# Nanobody replacements against a DUF6673 family protein

The target was the DUF6673 family protein from Filifactor alocis, possibly a single domain of it.

Target sequence: MAQFKRRNNVLDLDFDGVLFTVDPTKKEFLNAVNNFRKKAVEMQDLSDSEDFAKSFESALKGLVGCIDEMLGENAAKKIFGDSEINLFDCLDVIEYVMNSLQEFNAEKSKKYNIARVAR

Starting nanobody, numbered sequentially: EVQLQASGGGFVQPGGSLRLSCAASGSTSSTKMIGWFRQAPGKEREFVSAILNRLITASYYADSVKGRFTISRDNSKNTVYLQMNSLRAEDTATYYCAPILNPRSALEYPYWGQGTQVTVSS

Co-folded model of the target and the binder:
């Protein structure tokens, strides 16, 4: 009996040997991306009358949550291990996911577009 | 090899405006966040503003400058601007721009380089 096999509709993500496979067409992933975009809008004009570090701690917690929503529970912990997590590391992870998603979507049509813009 | 150069300082009257620039030579595509800081004589260096402009565009301001200063980034020129309006005497300081490599210790960044002097005097 032939085994059912999924199409190549996955993101294979590699964070220095920590691997994730994500189906970018699943509702949970799409909701996580949408939630990140909403948080990004909320962050655009943050102003904090306290100190600068507290503002970034709040943003850091939010971004850790976004990573875990996109990649699965405890994903940020798996990627960073025991290292101190900072805002830049979180943004690098999310940027890698979002760029991989963009490349995934573009590659389904990219050979068509590449032939047009040769030269 | 990223070098940040602050410029655009000068002498202005209270209520006046200045625009500071923070430009990088070489590649700055890996620089995620740039901050403005200032230090008046005899005072500790303080945070003024920061901009994150990669995947997220976010701007941060100290309360003392909120509503008067606007930070922006021209990605095509890899240049960060600080538009300072409604300047007050207490804004007089040497202004520095620096990459923010660790947000938890951005105020403890050890390499400030040259700053640009802003003097607000009646």
């Amino acid at each position: 009996m032939a085994q059912f096999k999924r199409r190549n509709n996955v993101l294979d993500l590699d964070f220095d040997g920590v691997l994730f496979t994500v189906d970018p067409t699943k509702k949970e992933f799409l909701n996580a991306v949408n939630n990140f975009r909403k948080k990004a809008v909320e962050m655009q004009d943050l102003s904090d009358s306290e100190d600068f570090a507290k503002s970034f701690e709040s943003a850091l917690k939010g971004l850790v949550g976004c990573i875990d929503e996109m990649l699965g529970e405890n994903a940020a912990k798996k990627i960073f291990g025991d290292s101190e997590i900072n805002l830049f590391d979180c943004l690098d992870v999310i940027e890698y996911v979002m760029n991989s998603l963009q490349e995934f979507n573009a590659e389904k049509s990219k050979k068509y577009n590449i032939a047009r813009v040769a030269r | 090899e990223v070098q940040l150069q602050a410029s655009g300082g000068g002498f202005v009257q209270p209520g006046g405006s200045l625009r500071l620039s923070c430009a990088a030579s070489g590649s700055t595509s890996s620089t995620k966040m740039i901050g403005w800081f200032r230090q008046a004589p005899g005072k500790e260096r303080e945070f003024v503003s920061a901009i994150l402009n990669r995947l997220i565009t976010a701007s941060y301001y100290a309360d003392s400058v909120k509503g008067r200063f606007t930070i922006s980034r021209d990605n095509s020129k890899n240049t960060v601007y600080l538009q300072m309006n409604s300047l007050r005497a207490e804004d007089t300081a040497t202004y520095y721009c620096a990459p923010i490599l660790n947000p938890r210790s951005a105020l403890e960044y050890p390499y400030w380089g040259q700053g640009t002097q802003v003097t607000v005097s009646s």

All structures and changes in binding were computed predictions, and none was measured experimentally.

## CDR3 near the target surface

The first candidate, N102V in CDR3, had weaker predicted binding than the starting nanobody, which remained the reference. Binder N102 had made no steady target contact, yet with valine the complex could not be modelled confidently. The contacts did not explain the loss.

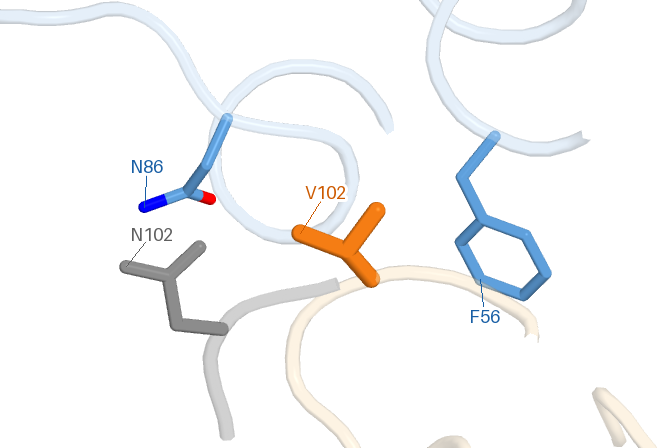
N102V is laid onto the earlier pose near target F56 and N86, with the old side chain gray, the new one orange and target residues blue. Throughout, dashed lines are the polar contacts of just the one model drawn; a bond that most other predictions lack is treated as absent in the text.

## CDR2, CDR1 and the target's hydrophobic helices

Pairing T57R with A58Y in CDR2 gave a predicted loss. Binder T57 had only grazed target Q44, while A58 had rested against target M43 and Q44. No reliable pose emerged, possibly because one or both larger side chains fitted poorly beside this helix.

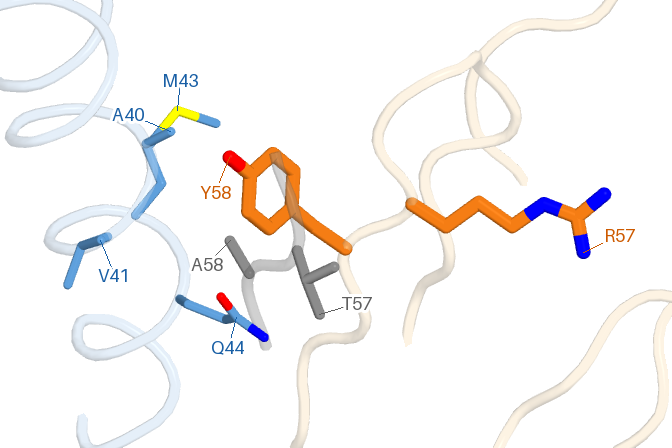
T57R and A58Y are shown with target A40, V41, M43 and Q44.

S59Y in CDR2 was predicted to be tolerated, with no gain, and was not kept. The serine had brushed target residues M43 through L46, and the tyrosine brushed Q44, L46 and S47. Neither engaged this stretch closely, consistent with the unchanged result.

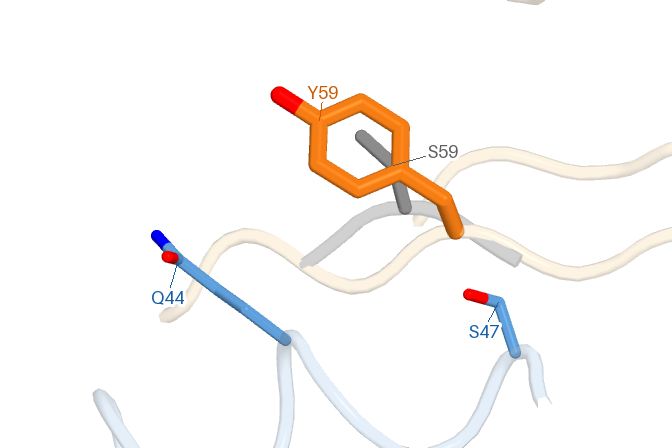
S59Y is shown with target Q44 and S47.

With M33V in CDR1 and L52V in CDR2, computed binding went down. Binder M33 had lain against target F56 and F88, and binder L52 against target L91. The candidate's placement was uncertain. Valine is hydrophobic but shorter, so it may have failed to reach these partners from either position.

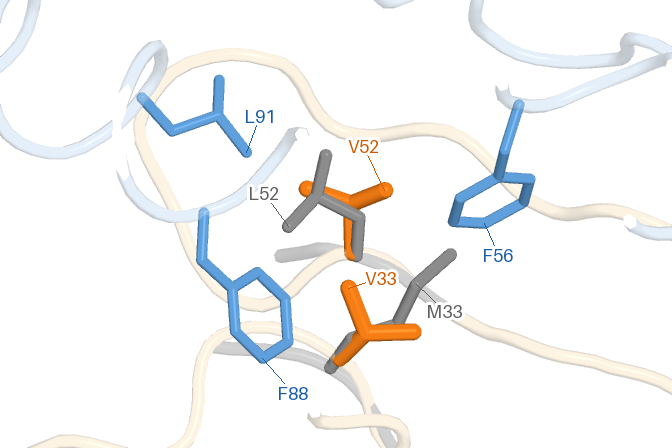
M33V and L52V are overlaid on the earlier pose with target F56, F88 and L91.

The CDR2 replacement T57I left predicted binding about the same, and the reference stood. Isoleucine, like threonine, only skimmed target Q44, suggesting that the threonine hydroxyl contributed little.

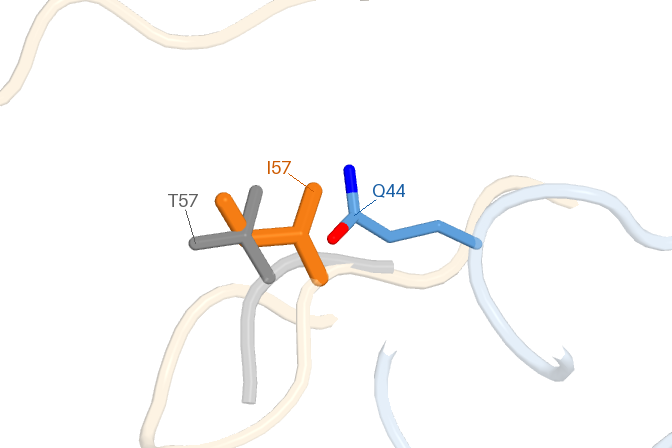
T57I is shown beside target Q44.

L55Y with T57A, both in CDR2, was predicted to destabilize the complex. Binder L55 had nestled among target F36, I94, E95 and M98, whereas T57 hardly met the target. A bulky ring might have crowded that largely nonpolar patch, but there was no dependable pose, and the two effects were not separated.

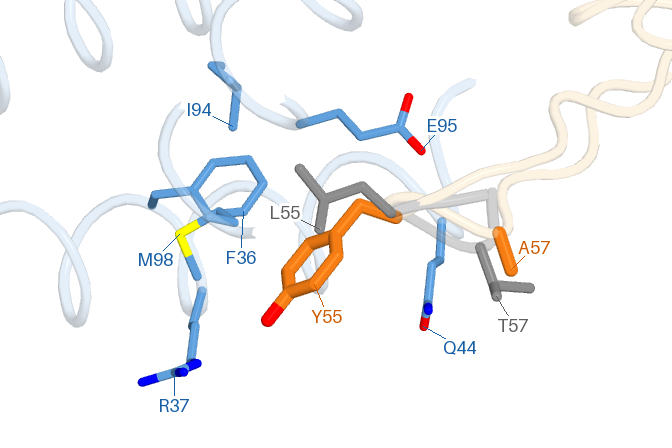
L55Y and T57A appear with target F36, R37, Q44, I94, E95 and M98.

L55I gave stronger predicted binding and became the reference. Isoleucine kept the contacts with target F36, E95 and M98, lost I94, and added a hydrogen bond from its backbone to E95. Elsewhere, binder K66 gained a hydrogen bond to the backbone of target D48, while binder A58 eased away from target M43. Branching nearer the backbone may have adjusted the loop while preserving a hydrophobic side chain of the same size.

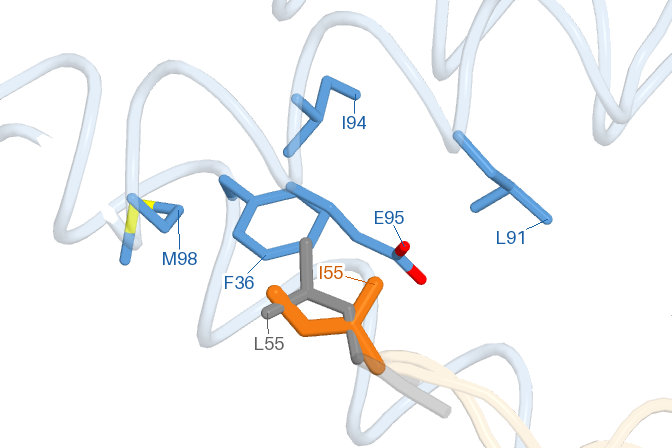
L55I is shown among target F36, L91, I94, E95 and M98.

Combining A50D and I56F in CDR2 produced a large predicted loss. Binder A50 had sat against target F52, and binder I56 against target F36, A40, M43 and L91. The candidate could not be placed with confidence. Burying a charge beside an aromatic ring and forcing phenylalanine into an occupied pocket were both plausible causes.

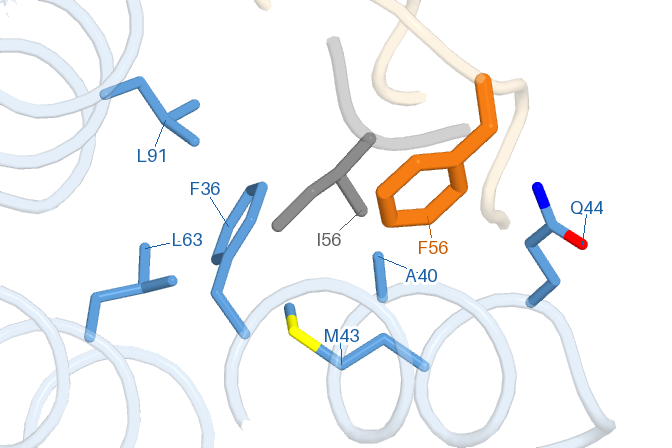
I56F is laid onto the earlier pose among target F36, A40, M43, Q44, L63 and L91.

## The surface around target F88

L101W in CDR3 sent computed binding sharply down. The leucine had made only glancing contact with target F88, and tryptophan yielded no trustworthy pose. So slight a contact did not explain the loss, although the double ring may have been hard for the loop to accommodate.

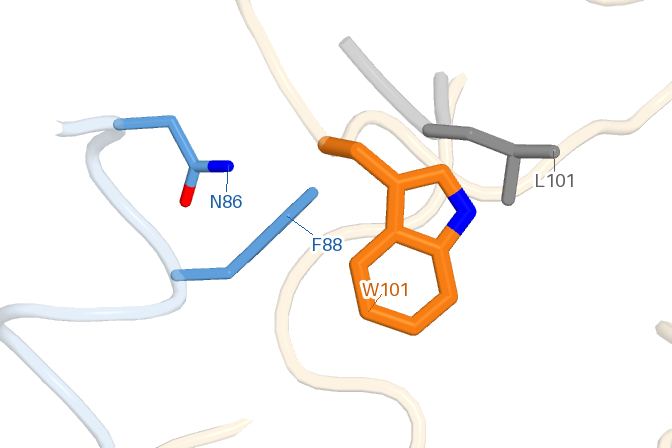
L101W is shown with target N86 and F88.

M33W in CDR1 with L52N in CDR2 was predicted to be severely damaging. In the reference, binder M33 touched target F52, F56 and F88, and binder L52 touched target L91. The new arrangement was unresolved. Tryptophan could have overfilled the aromatic cluster, and polar asparagine would be a poor partner for a leucine.

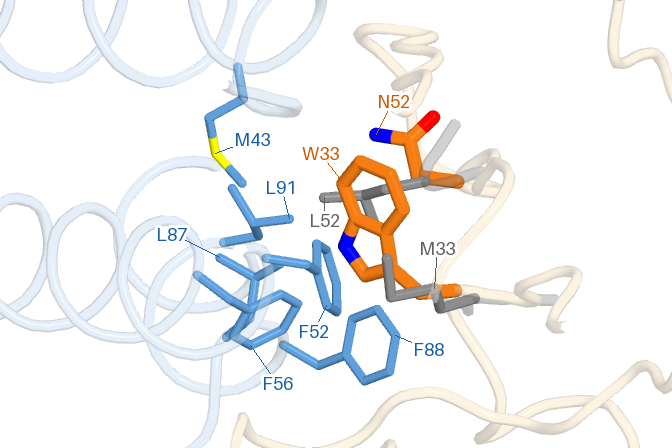
M33W and L52N appear with target M43, F52, F56, L87, F88 and L91.

## The CDR2 and CDR3 contact patches

The CDR2 pair T57V and A58E made predicted binding much weaker. Binder T57 and A58 had lightly touched target Q44 and M43, respectively, and the candidate had no convincing pose. Because the similar T57I had been tolerated, a charge near the nonpolar M43 seemed the likelier problem, though it was not tested alone.

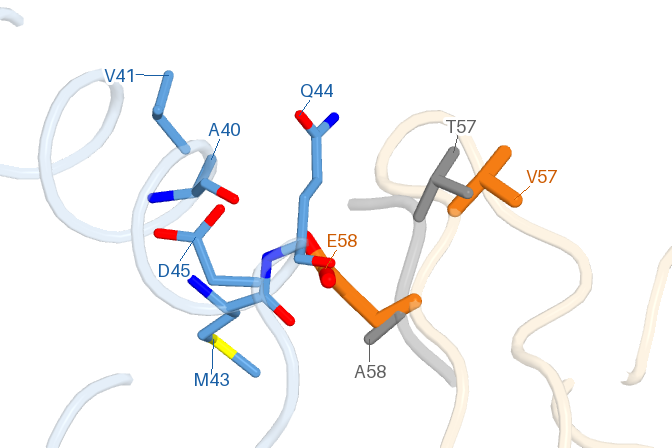
T57V and A58E are overlaid on the earlier pose with target A40, V41, M43, Q44 and D45.

I56T in CDR2 together with R104Y in CDR3 was predicted to destabilize the complex greatly. Binder I56 had occupied the pocket of target F36, A40, M43 and L91, and binder R104 had formed salt bridges with target E57 and E84. No reliable structure showed the new contacts. Threonine would bring a hydroxyl into a greasy site and tyrosine would remove the positive charge, so either could have contributed.

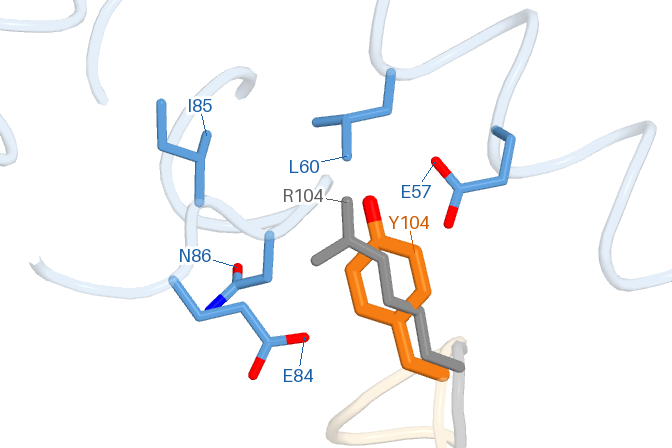
R104Y is laid onto the earlier pose near target E57, L60, E84, I85 and N86.

S59Y in CDR2 together with L101Y in CDR3 brought a predicted gain, and both joined L55I in the reference. Binder S59 had no steady contact in the previous reference, whereas Y59 grazed target Q44 and S47. Binder Y101 only brushed target F88, as leucine had, and binder P103 lost its contact with F88. These small changes did not account for the gain. S59Y alone had been neutral, hinting at a role for Y101 or the pairing, but that comparison predated L55I.

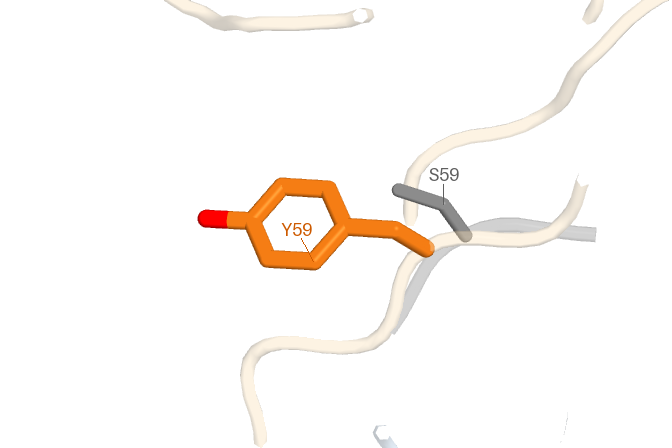
S59Y is shown with no target residue close enough to be drawn.

## CDR2 along the helices bearing target F36 and E95

For I55Y with Y59F, computed binding fell steeply. Binder I55 had contacted target F36, E95 and M98, with a backbone hydrogen bond to E95, while Y59 lay loosely by target Q44 and S47. The new pose was uncertain. Both candidates with tyrosine at binder position 55 had now lost ground, suggesting a poor fit for the ring, though each carried a second replacement.

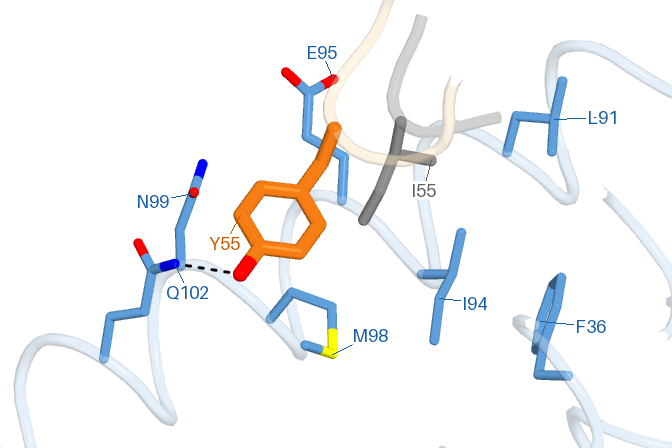
I55Y is shown among target F36, L91, I94, E95, M98, N99 and Q102.

I55T with T57S was predicted to be highly damaging. The pose shifted, and binder T55 kept only a faint contact with target E95, while S57 grazed target V41 instead of Q44. Binder A50 left target F52, and binder I56 left target F36 and A40. New packing by binder I56, A58 and R104 on target E95, V41 and E84, respectively, apparently did not compensate. The smaller, polar threonine may have anchored the loop less well, although T57S could also have mattered.

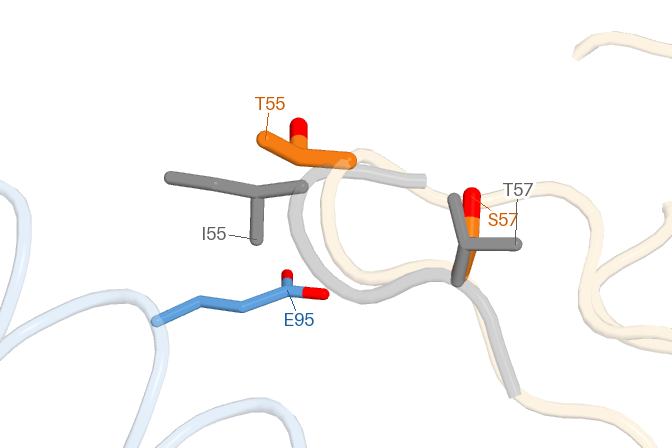
I55T and T57S are shown with target E95, with the old binder laid onto the new pose.

I56V with A58L made predicted binding much stronger, and both were carried into the reference. Binder V56 retained target F36, A40 and L91 but gave up M43. Where A58 had merely brushed target M43 and Q44, L58 settled against M43, L46 and L87. Binder L52 lost its contact with target L91. The shorter valine may have made room for leucine to cover more hydrophobic surface, but neither replacement was tried alone.

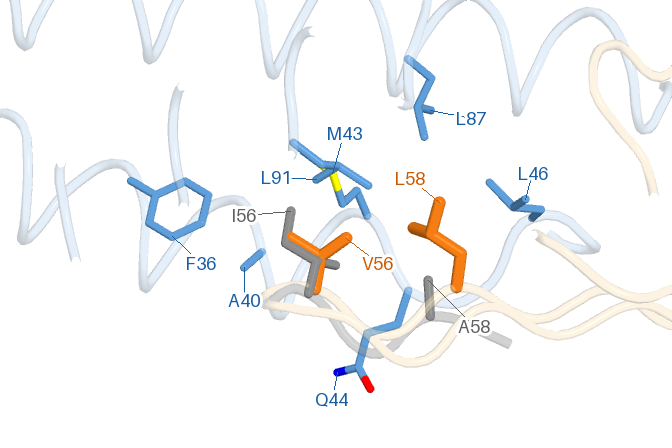
I56V and A58L appear with target F36, A40, M43, Q44, L46, L87 and L91.

## The target's acidic residues

R54H in CDR2 with R104Y in CDR3 lowered computed binding, and the reference was retained. Binder R54 had formed salt bridges with target D92 and E95. Histidine kept the contact with target L91 but offered only a hydrogen bond to D92 and packing against E95. Binder Y104 still touched target A53 but lacked arginine's salt bridge to E57.

Binder I55 also lost target M98 and its hydrogen bond to E95, and binder V56 lost target L91, while binder K32 and L52 gained target F88 and L91, respectively. The loss of charge pairing was a likely cause, with each arginine's share unknown.

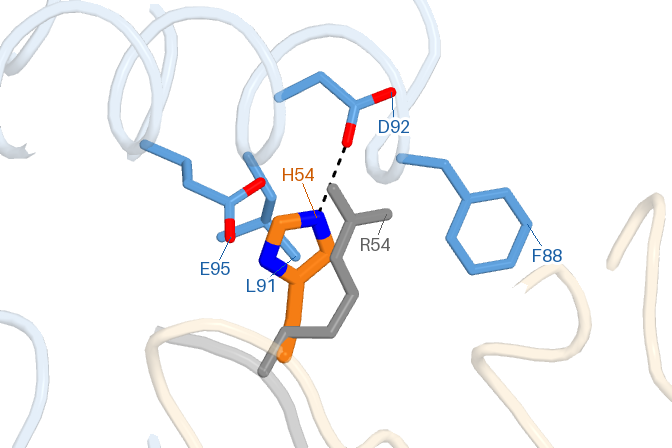
R54H is shown with target F88, L91, D92 and E95.

## The whole interface

The best design was the candidate that added I56V and A58L to L55I, S59Y and L101Y. Its predicted binding was far stronger than that of the starting nanobody, and its interface was modelled with confidence.

Final sequence: EVQLQASGGGFVQPGGSLRLSCAASGSTSSTKMIGWFRQAPGKEREFVSAILNRIVTLYYYADSVKGRFTISRDNSKNTVYLQMNSLRAEDTATYYCAPIYNPRSALEYPYWGQGTQVTVSS

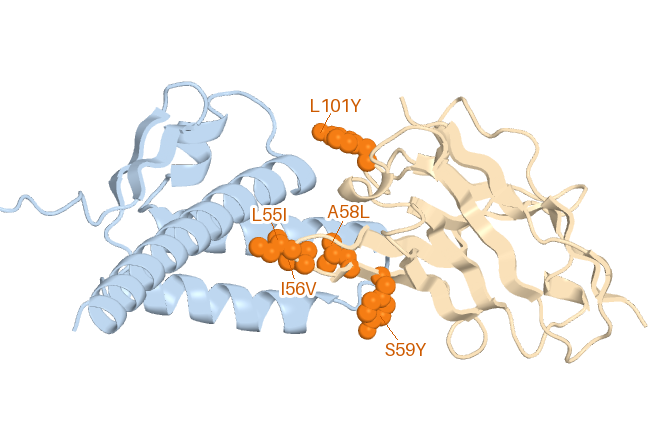
The final complex is shown with the target pale blue, the binder pale orange and the side chains that differ from the start as orange spheres.

The predictions favored branched aliphatic side chains in CDR2: I55 against target F36, I94 and M98, V56 against F36, A40 and L91, and L58 against M43, L46 and L87. Binder M33, F47, A50, I100 and P103 gave target F52 nonpolar surroundings, and binder M33 and L52 covered target F88. Binder Y59, Y60 and Y61 lined target Q44 through S47, partly through backbone hydrogen bonds. Positive charges at binder R54 and R104 matched the acidic residues, the former pairing with target D92 and E95 and the latter with E57.

Binder position 57 tolerated isoleucine, whereas N102V and L101W were each predicted to be damaging. On the less direct evidence of paired replacements, the predictions favored avoiding aromatic rings at binder positions 33, 55, 56 and 58, polar or charged groups at 50, 52, 55, 56 and 58, shorter side chains at 33 and 52, and removal of the arginines at 54 and 104.